The target is a GNAT family N-acetyltransferase from Streptomyces.

Target sequence: MHDPEIRRRRDDDLKACVEALATVYEADRYPARWPDDPAGWLTPEGLLGAWAAWDGAHVLGHVALTGTGYAMAAQVGLPSDELTSVSRLFATASARRRGVATALLATAVAAATADGLRPVLEVEDGGVAAVRLYERAGWRLVSSREGDWTTADGRTALLHTYLAPAGGTR

Starting minibinder: SGEEEMLEAYEAFLRSLAREIGRENNESEAEAVVDFLARSDFTEEEKRRLISAVLEEYLKALPR

Co-folded model of the target and the binder:
């Protein structure tokens, strides 16, 4: 079995990415609510780039970079034009324990660093495994806040903002 | 103190951000920044201070 190939997402990759997202939704309830337009959800406004991990014709995981709004910039304490937001990061159950999510995150960070941008992300509290992924990659917890929705287990959503380690930026 | 100096630096940064938002006449982003501050871990006194700073600079920077 070969290692998964990670490459830049093309428009004709979107169907396979949506199929992968559907399996993640069934397994993990990510995203919290299934989007009315899944392909559009994977192509949010301000998209700078997206990557998928492949095993043959099947997508094992996905990541995107977008521009960063002023509210996130306020949380981080850096100008929005120096930041990029990591979003739509997921890996399928079959990709678990193969390091796919870590490799996708590293790919996004490398792309951001090449553009002189520092990645940020906001993630719903997903338990110890999600926290360990970001911390192992050297990300710093910047802030936490309550969301305005209720999780599947009846609790108010809790969101964490992480900032990537400083790279070789100027 | 070191805590006060850091808060002053953050406030200055937020004022600069609020001026950009005001020049863009972007009420929804101003609201998002205020909402973040209101829900943050800052003390209530710090929240009032920072939110007031943001609103002051935003309003001053609005066109006309």

All structures and binding effects described here are inferred by computation, not observed.

## Candidate 1

What does R39S, in the binder's second helix, do to the starting design?

Predicted affinity stays about the same, so the start remains the running best. Binder R39 hydrogen-bonds to the backbone of target E146 but lies near the like charge of target R145. Serine makes no lasting contact, so losing the bond and relieving the repulsion may cancel out.

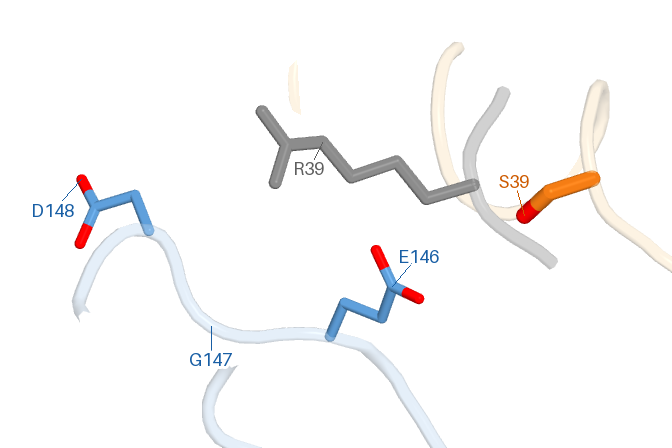
R39S near target E146, G147 and D148, with the old side chain gray, the new one orange and target residues blue. Only one of the repeated predictions is pictured each time, with dashes for its possible hydrogen bonds; the text goes by what most predictions agree on, which may be fewer bonds.

## Candidate 2

How does V33T, also in the second helix, fare?

The calculation disfavors it. Binder V33 rests against target Y70 and A74, whereas the variant cannot be placed reliably. Threonine is similar in shape but trades a methyl for a hydroxyl, which suggests that this spot prefers a nonpolar surface.

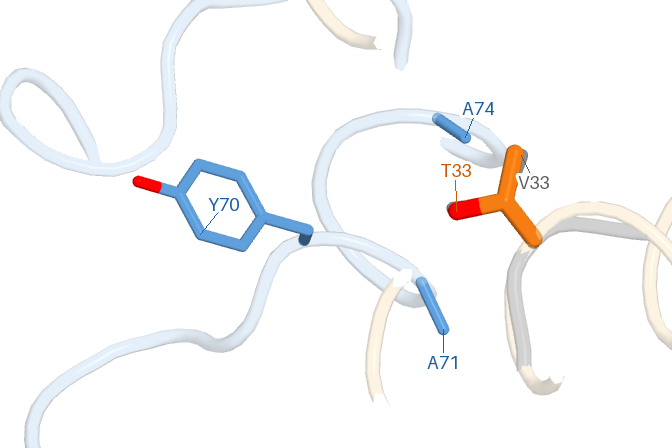
V33T overlaid on the earlier pose, with target Y70, A71 and A74.

## Candidate 3

What happens when L17F puts an aromatic ring in the binder's first helix?

Predicted affinity falls. Binder L17 also lies against target Y70 and A74, and a larger, rigid ring may not fit that space. The variant's binding position is too uncertain to confirm this.

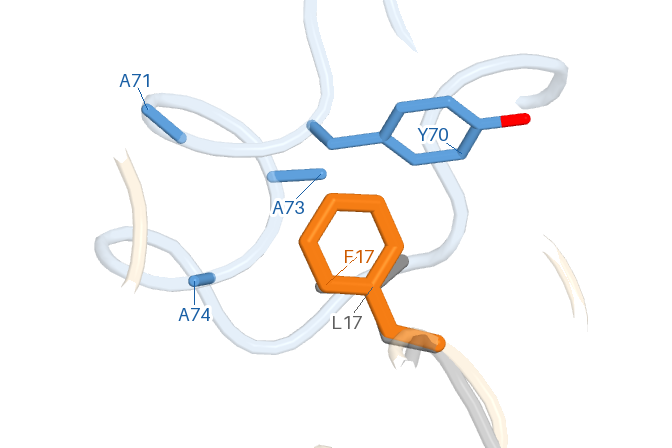
L17F overlaid on the earlier pose, with target Y70, A71, A73 and A74.

## Candidate 4

What about L14S, one turn earlier in that helix?

This mutation is disfavored by the calculation. Binder L14 touches target A74, and with serine no dependable complex emerges. The short, polar side chain probably gives up hydrophobic packing against the target, and perhaps within the binder.

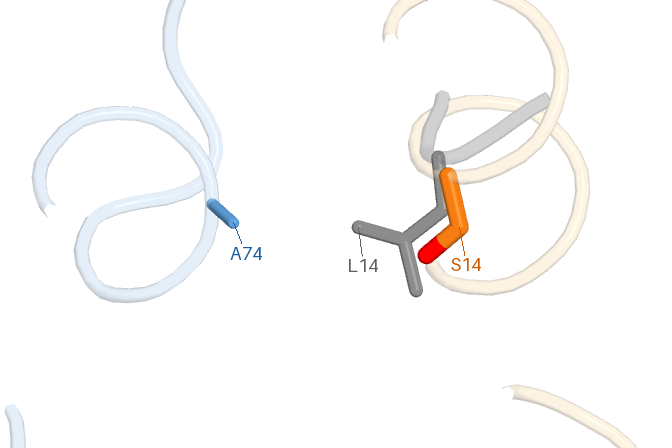
L14S overlaid on the earlier pose, with target A74.

## Candidate 5

How does the design respond to E24S/E29W, one mutation in each helix?

Predicted affinity drops. Both binder glutamates lean on target Y70: E24 hydrogen-bonds to it, and E29 bonds to the target backbone at Y70 and A71. The variant has no trustworthy placement. Serine may be too short, and tryptophan lacks a carboxylate, but their effects cannot be separated.

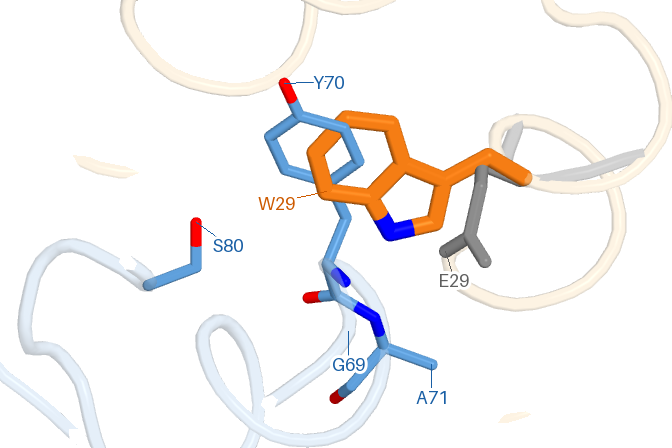
E29W overlaid on the earlier pose, with target G69, Y70, A71 and S80.

## Candidate 6

What follows from E20R, a charge reversal in the first helix?

The candidate is disfavored by the calculation, leaving the start as the running best. Binder E20 sits against target Y70, while the arginine's contacts cannot be established. Its bulky guanidinium group may fit poorly, and this result alone does not show that positive charge is the problem.

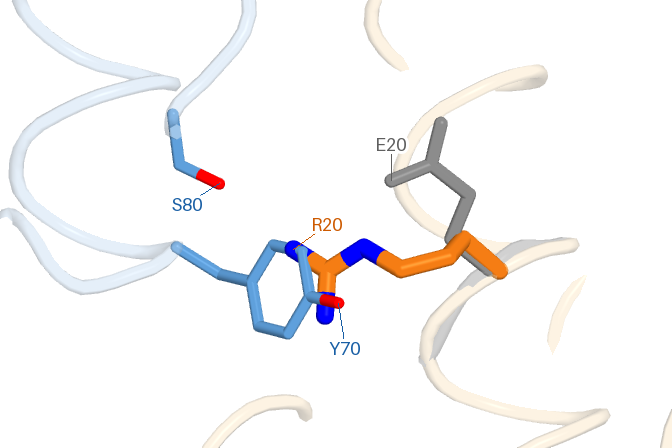
E20R overlaid on the earlier pose, with target Y70 and S80.

## Candidate 7

What is the effect of E31L, in the second helix?

Predicted affinity rises, and this becomes the running best. Neither side chain at binder position 31 holds a contact with the target. Elsewhere, binder V33 gains packing against target A71, and binder R39 loses its close approach to the like-charged target R145. Leucine may act indirectly, by adjusting how the helix sits.

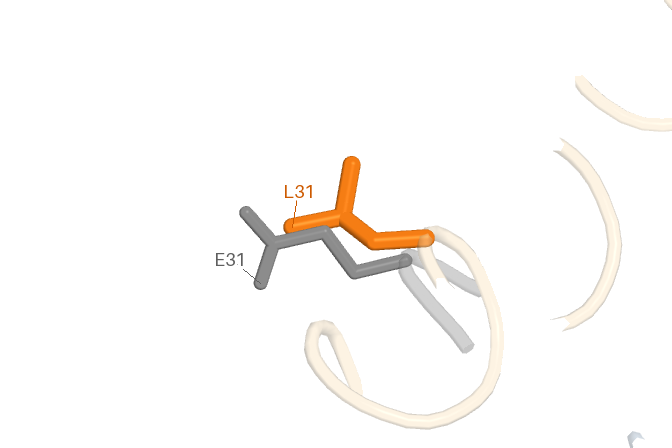
E31L, with no target residue close enough to draw.

## Candidate 8

How does F42Y, which adds a hydroxyl in a binder loop, compare?

It is favored by the calculation and joins E31L in the running best. Neither ring steadily engages the target, and the only contact change is that binder F13 ceases to touch target A74. The contacts do not explain the gain.

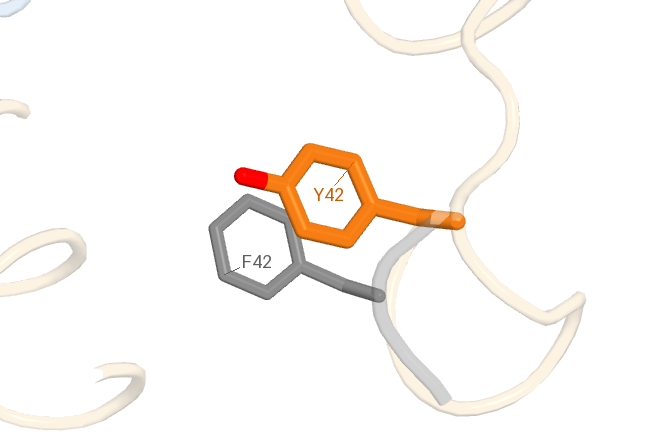
F42Y, with no target residue close enough to draw.

## Candidate 9

What comes of S16D/F36Y, in the first and second helices respectively?

The calculation favors the pair, and both are carried forward. Binder position 16 has no persistent target contact before or after. Binder Y36 keeps the phenylalanine's packing against target A74 and Q75, and binder F13 regains its contact with target A74. The site evidently accommodates the added hydroxyl, though neither mutation can be credited alone.

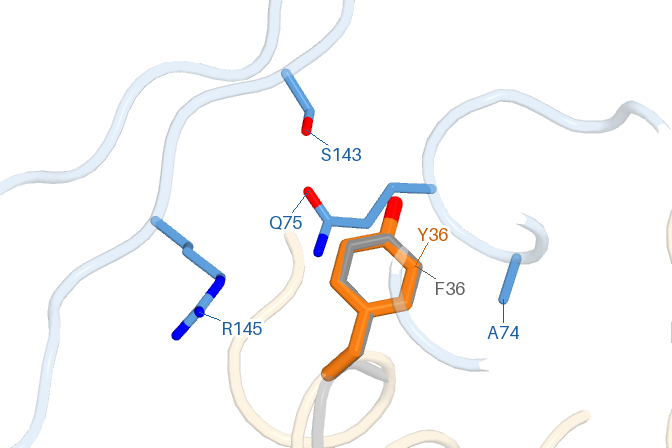
F36Y with target A74, Q75, S143 and R145.

## Candidate 10

Where does L17Q/R39S, again spanning both helices, leave the design?

Predicted affinity is essentially unchanged, and neither mutation is kept. Binder Q17 still lies against target Y70 and adds a hydrogen bond to its backbone, but binder positions 17 and 33 both lose target A74. Binder R39 by now only grazes target E146, G147 and D148, and S39 merely brushes target R145. The new bond may offset the lost packing.

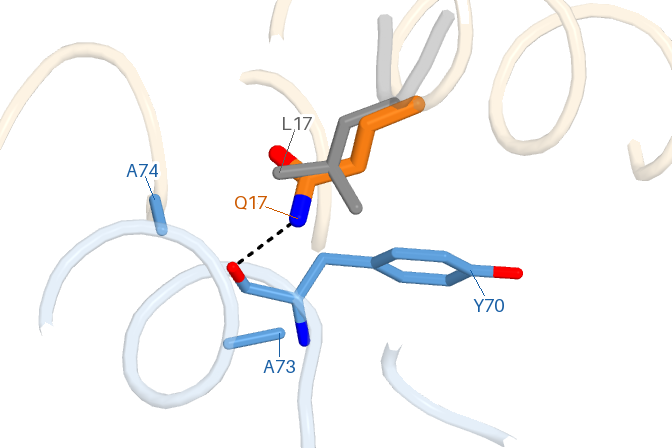
L17Q with target Y70, A73 and A74.

## Candidate 11

What does E29H do in the second helix?

Predicted affinity falls sharply. Binder E29 rests on target Y70 and hydrogen-bonds to the backbone of Y70 and A71, while the histidine variant finds no convincing position. A carboxylate is well suited to accepting bonds from backbone NH groups at the start of a helix, a role histidine probably fills poorly.

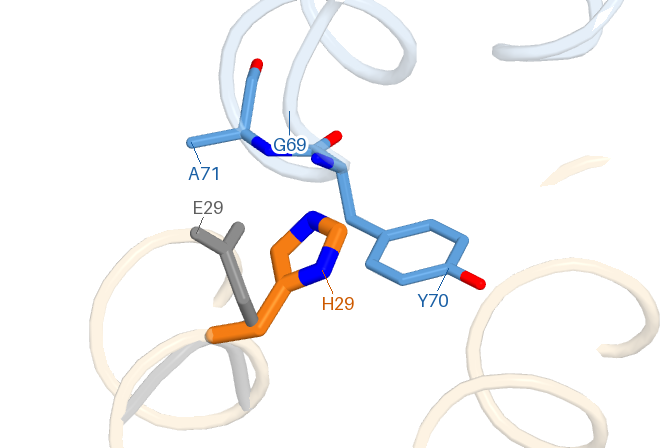
E29H overlaid on the earlier pose, with target G69, Y70 and A71.

## Candidate 12

How does L17Q/E20K, on neighboring turns of the first helix, fare?

The pair is favored by the calculation and enters the running best. Both binder positions stay against target Y70. Binder Q17 exchanges the leucine's contact with target A74 for packing against target P79 and a hydrogen bond to the backbone of target S80. Binder K20 adds a salt bridge to target D81, while binder V33 loses target A74.

The salt bridge plausibly contributes, since L17Q brings no gain alongside R39S, but E20K is never tested alone. Given the E20R result, positive charge seems insufficient: lysine's slimmer tip or the neighboring glutamine may matter.

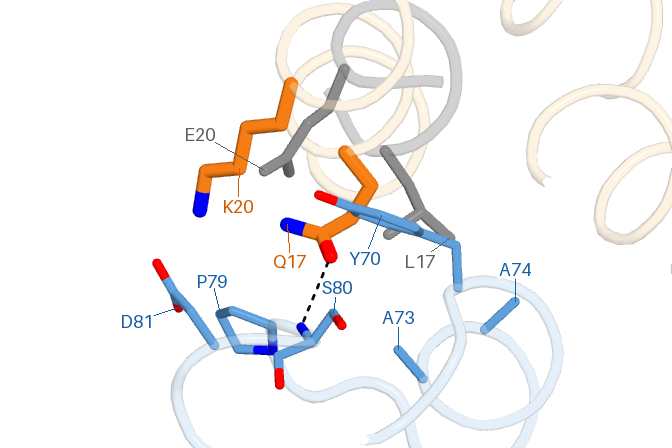
L17Q/E20K with target Y70, A73, A74, P79, S80 and D81.

## Candidate 13

What results from E3R, near the start of the first helix?

Predicted affinity goes up, and the mutation is retained. Neither residue makes a stable target contact, so the interface offers no explanation. A change in the binder's overall charge is one possibility.

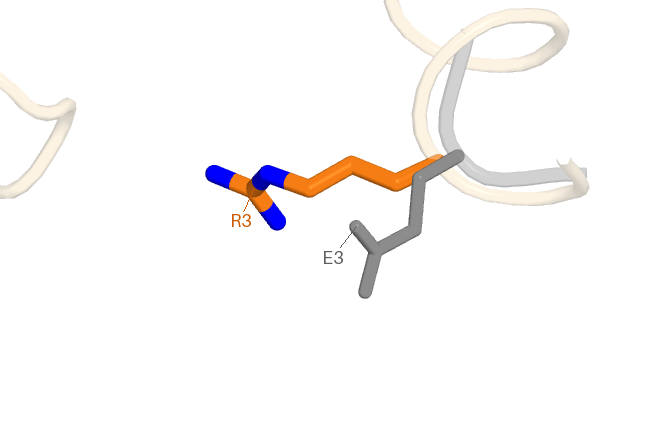
E3R, with no target residue close enough to draw.

## Candidate 14

What happens with F13I/A32D, in the first and second helices respectively?

The calculation strongly disfavors it and yields no reliable complex. Binder F13 spreads across target A73, G77, L78 and P79, a patch that the smaller, branched isoleucine may fail to cover. Binder A32 just skims target A71, where aspartate could bury a charge. Either mutation or both may be responsible.

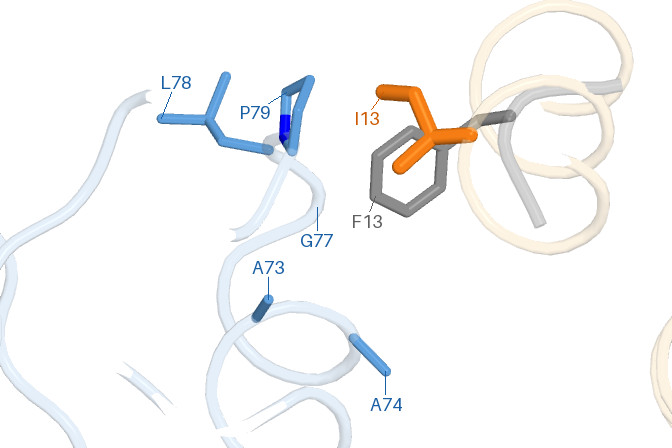
F13I with target A73, A74, G77, L78 and P79.

## Candidate 15

How does E29M, which puts a flexible nonpolar chain in the second helix, compare?

There is a large fall in predicted affinity, and the bound arrangement becomes uncertain. In the running best, binder E29 touches target Y70 and bonds to its backbone. Methionine could supply packing but hardly that bond, which, together with E29H, points to the carboxylate as important.

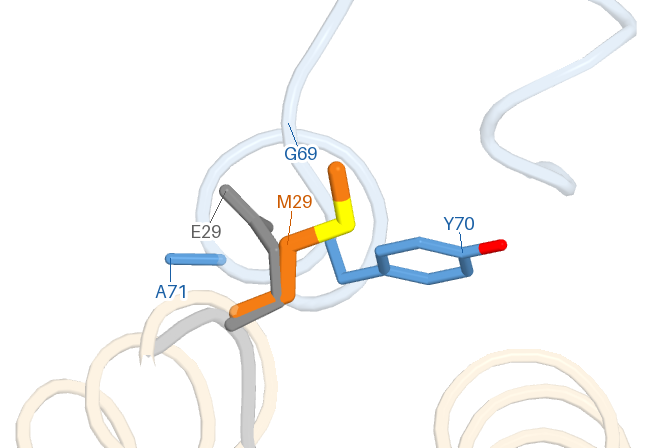
E29M overlaid on the earlier pose, with target G69, Y70 and A71.

## Candidate 16

What is the effect of A32F, in the same helix?

It is heavily disfavored by the calculation, so the running best stands. Binder A32 makes only glancing contact with target A71, and the phenylalanine variant cannot be positioned with confidence. There may be room for only a small side chain, which would also fit the F13I/A32D result.

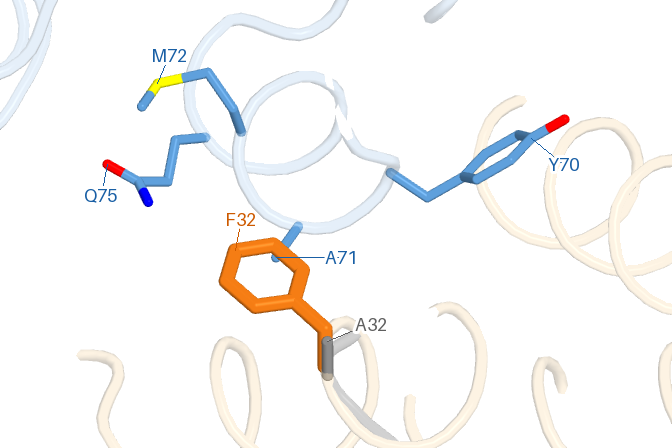
A32F overlaid on the earlier pose, with target Y70, A71, M72 and Q75.

## What the predictions favor

The best design overall is candidate 13, carrying E3R/S16D/L17Q/E20K/E31L/F36Y/F42Y. Its predicted affinity is far above that of the start, and its interface is modelled with confidence.

Final sequence: SGREEMLEAYEAFLRDQARKIGRENNESEALAVVDYLARSDYTEEEKRRLISAVLEEYLKALPR

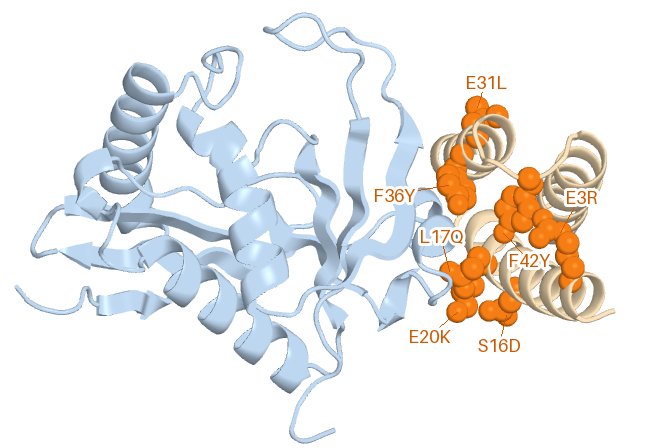
The final complex, with the target pale blue, the binder pale orange and side chains that differ from the start as orange spheres.

The predictions favor a binder that surrounds target Y70, here with Q17, K20, I21, E24, E29 and V33. Binder positions 24 and 29 suit glutamates that hydrogen-bond to that tyrosine and its backbone, while 21 and 33 supply nonpolar packing. Glutamine at 17 paired with lysine at 20 reaches target P79, S80 and D81.

Aromatic binder residues cover the adjoining surface: Y10 bonds to the backbone of target A74, F13 covers target A73 and the G77 to P79 loop, and Y36 meets target A74 and Q75. Leucine at binder position 14 and alanine at 32 appear worth keeping, and binder R3, L31 and Y42 are favored without steady target contact.

On the binder, the calculation argues most strongly against histidine or methionine at 29, a bulky ring at 32, and the F13I/A32D pair. It also disfavors serine at 14, phenylalanine at 17, arginine introduced alone at 20, threonine at 33, and the E24S/E29W pair.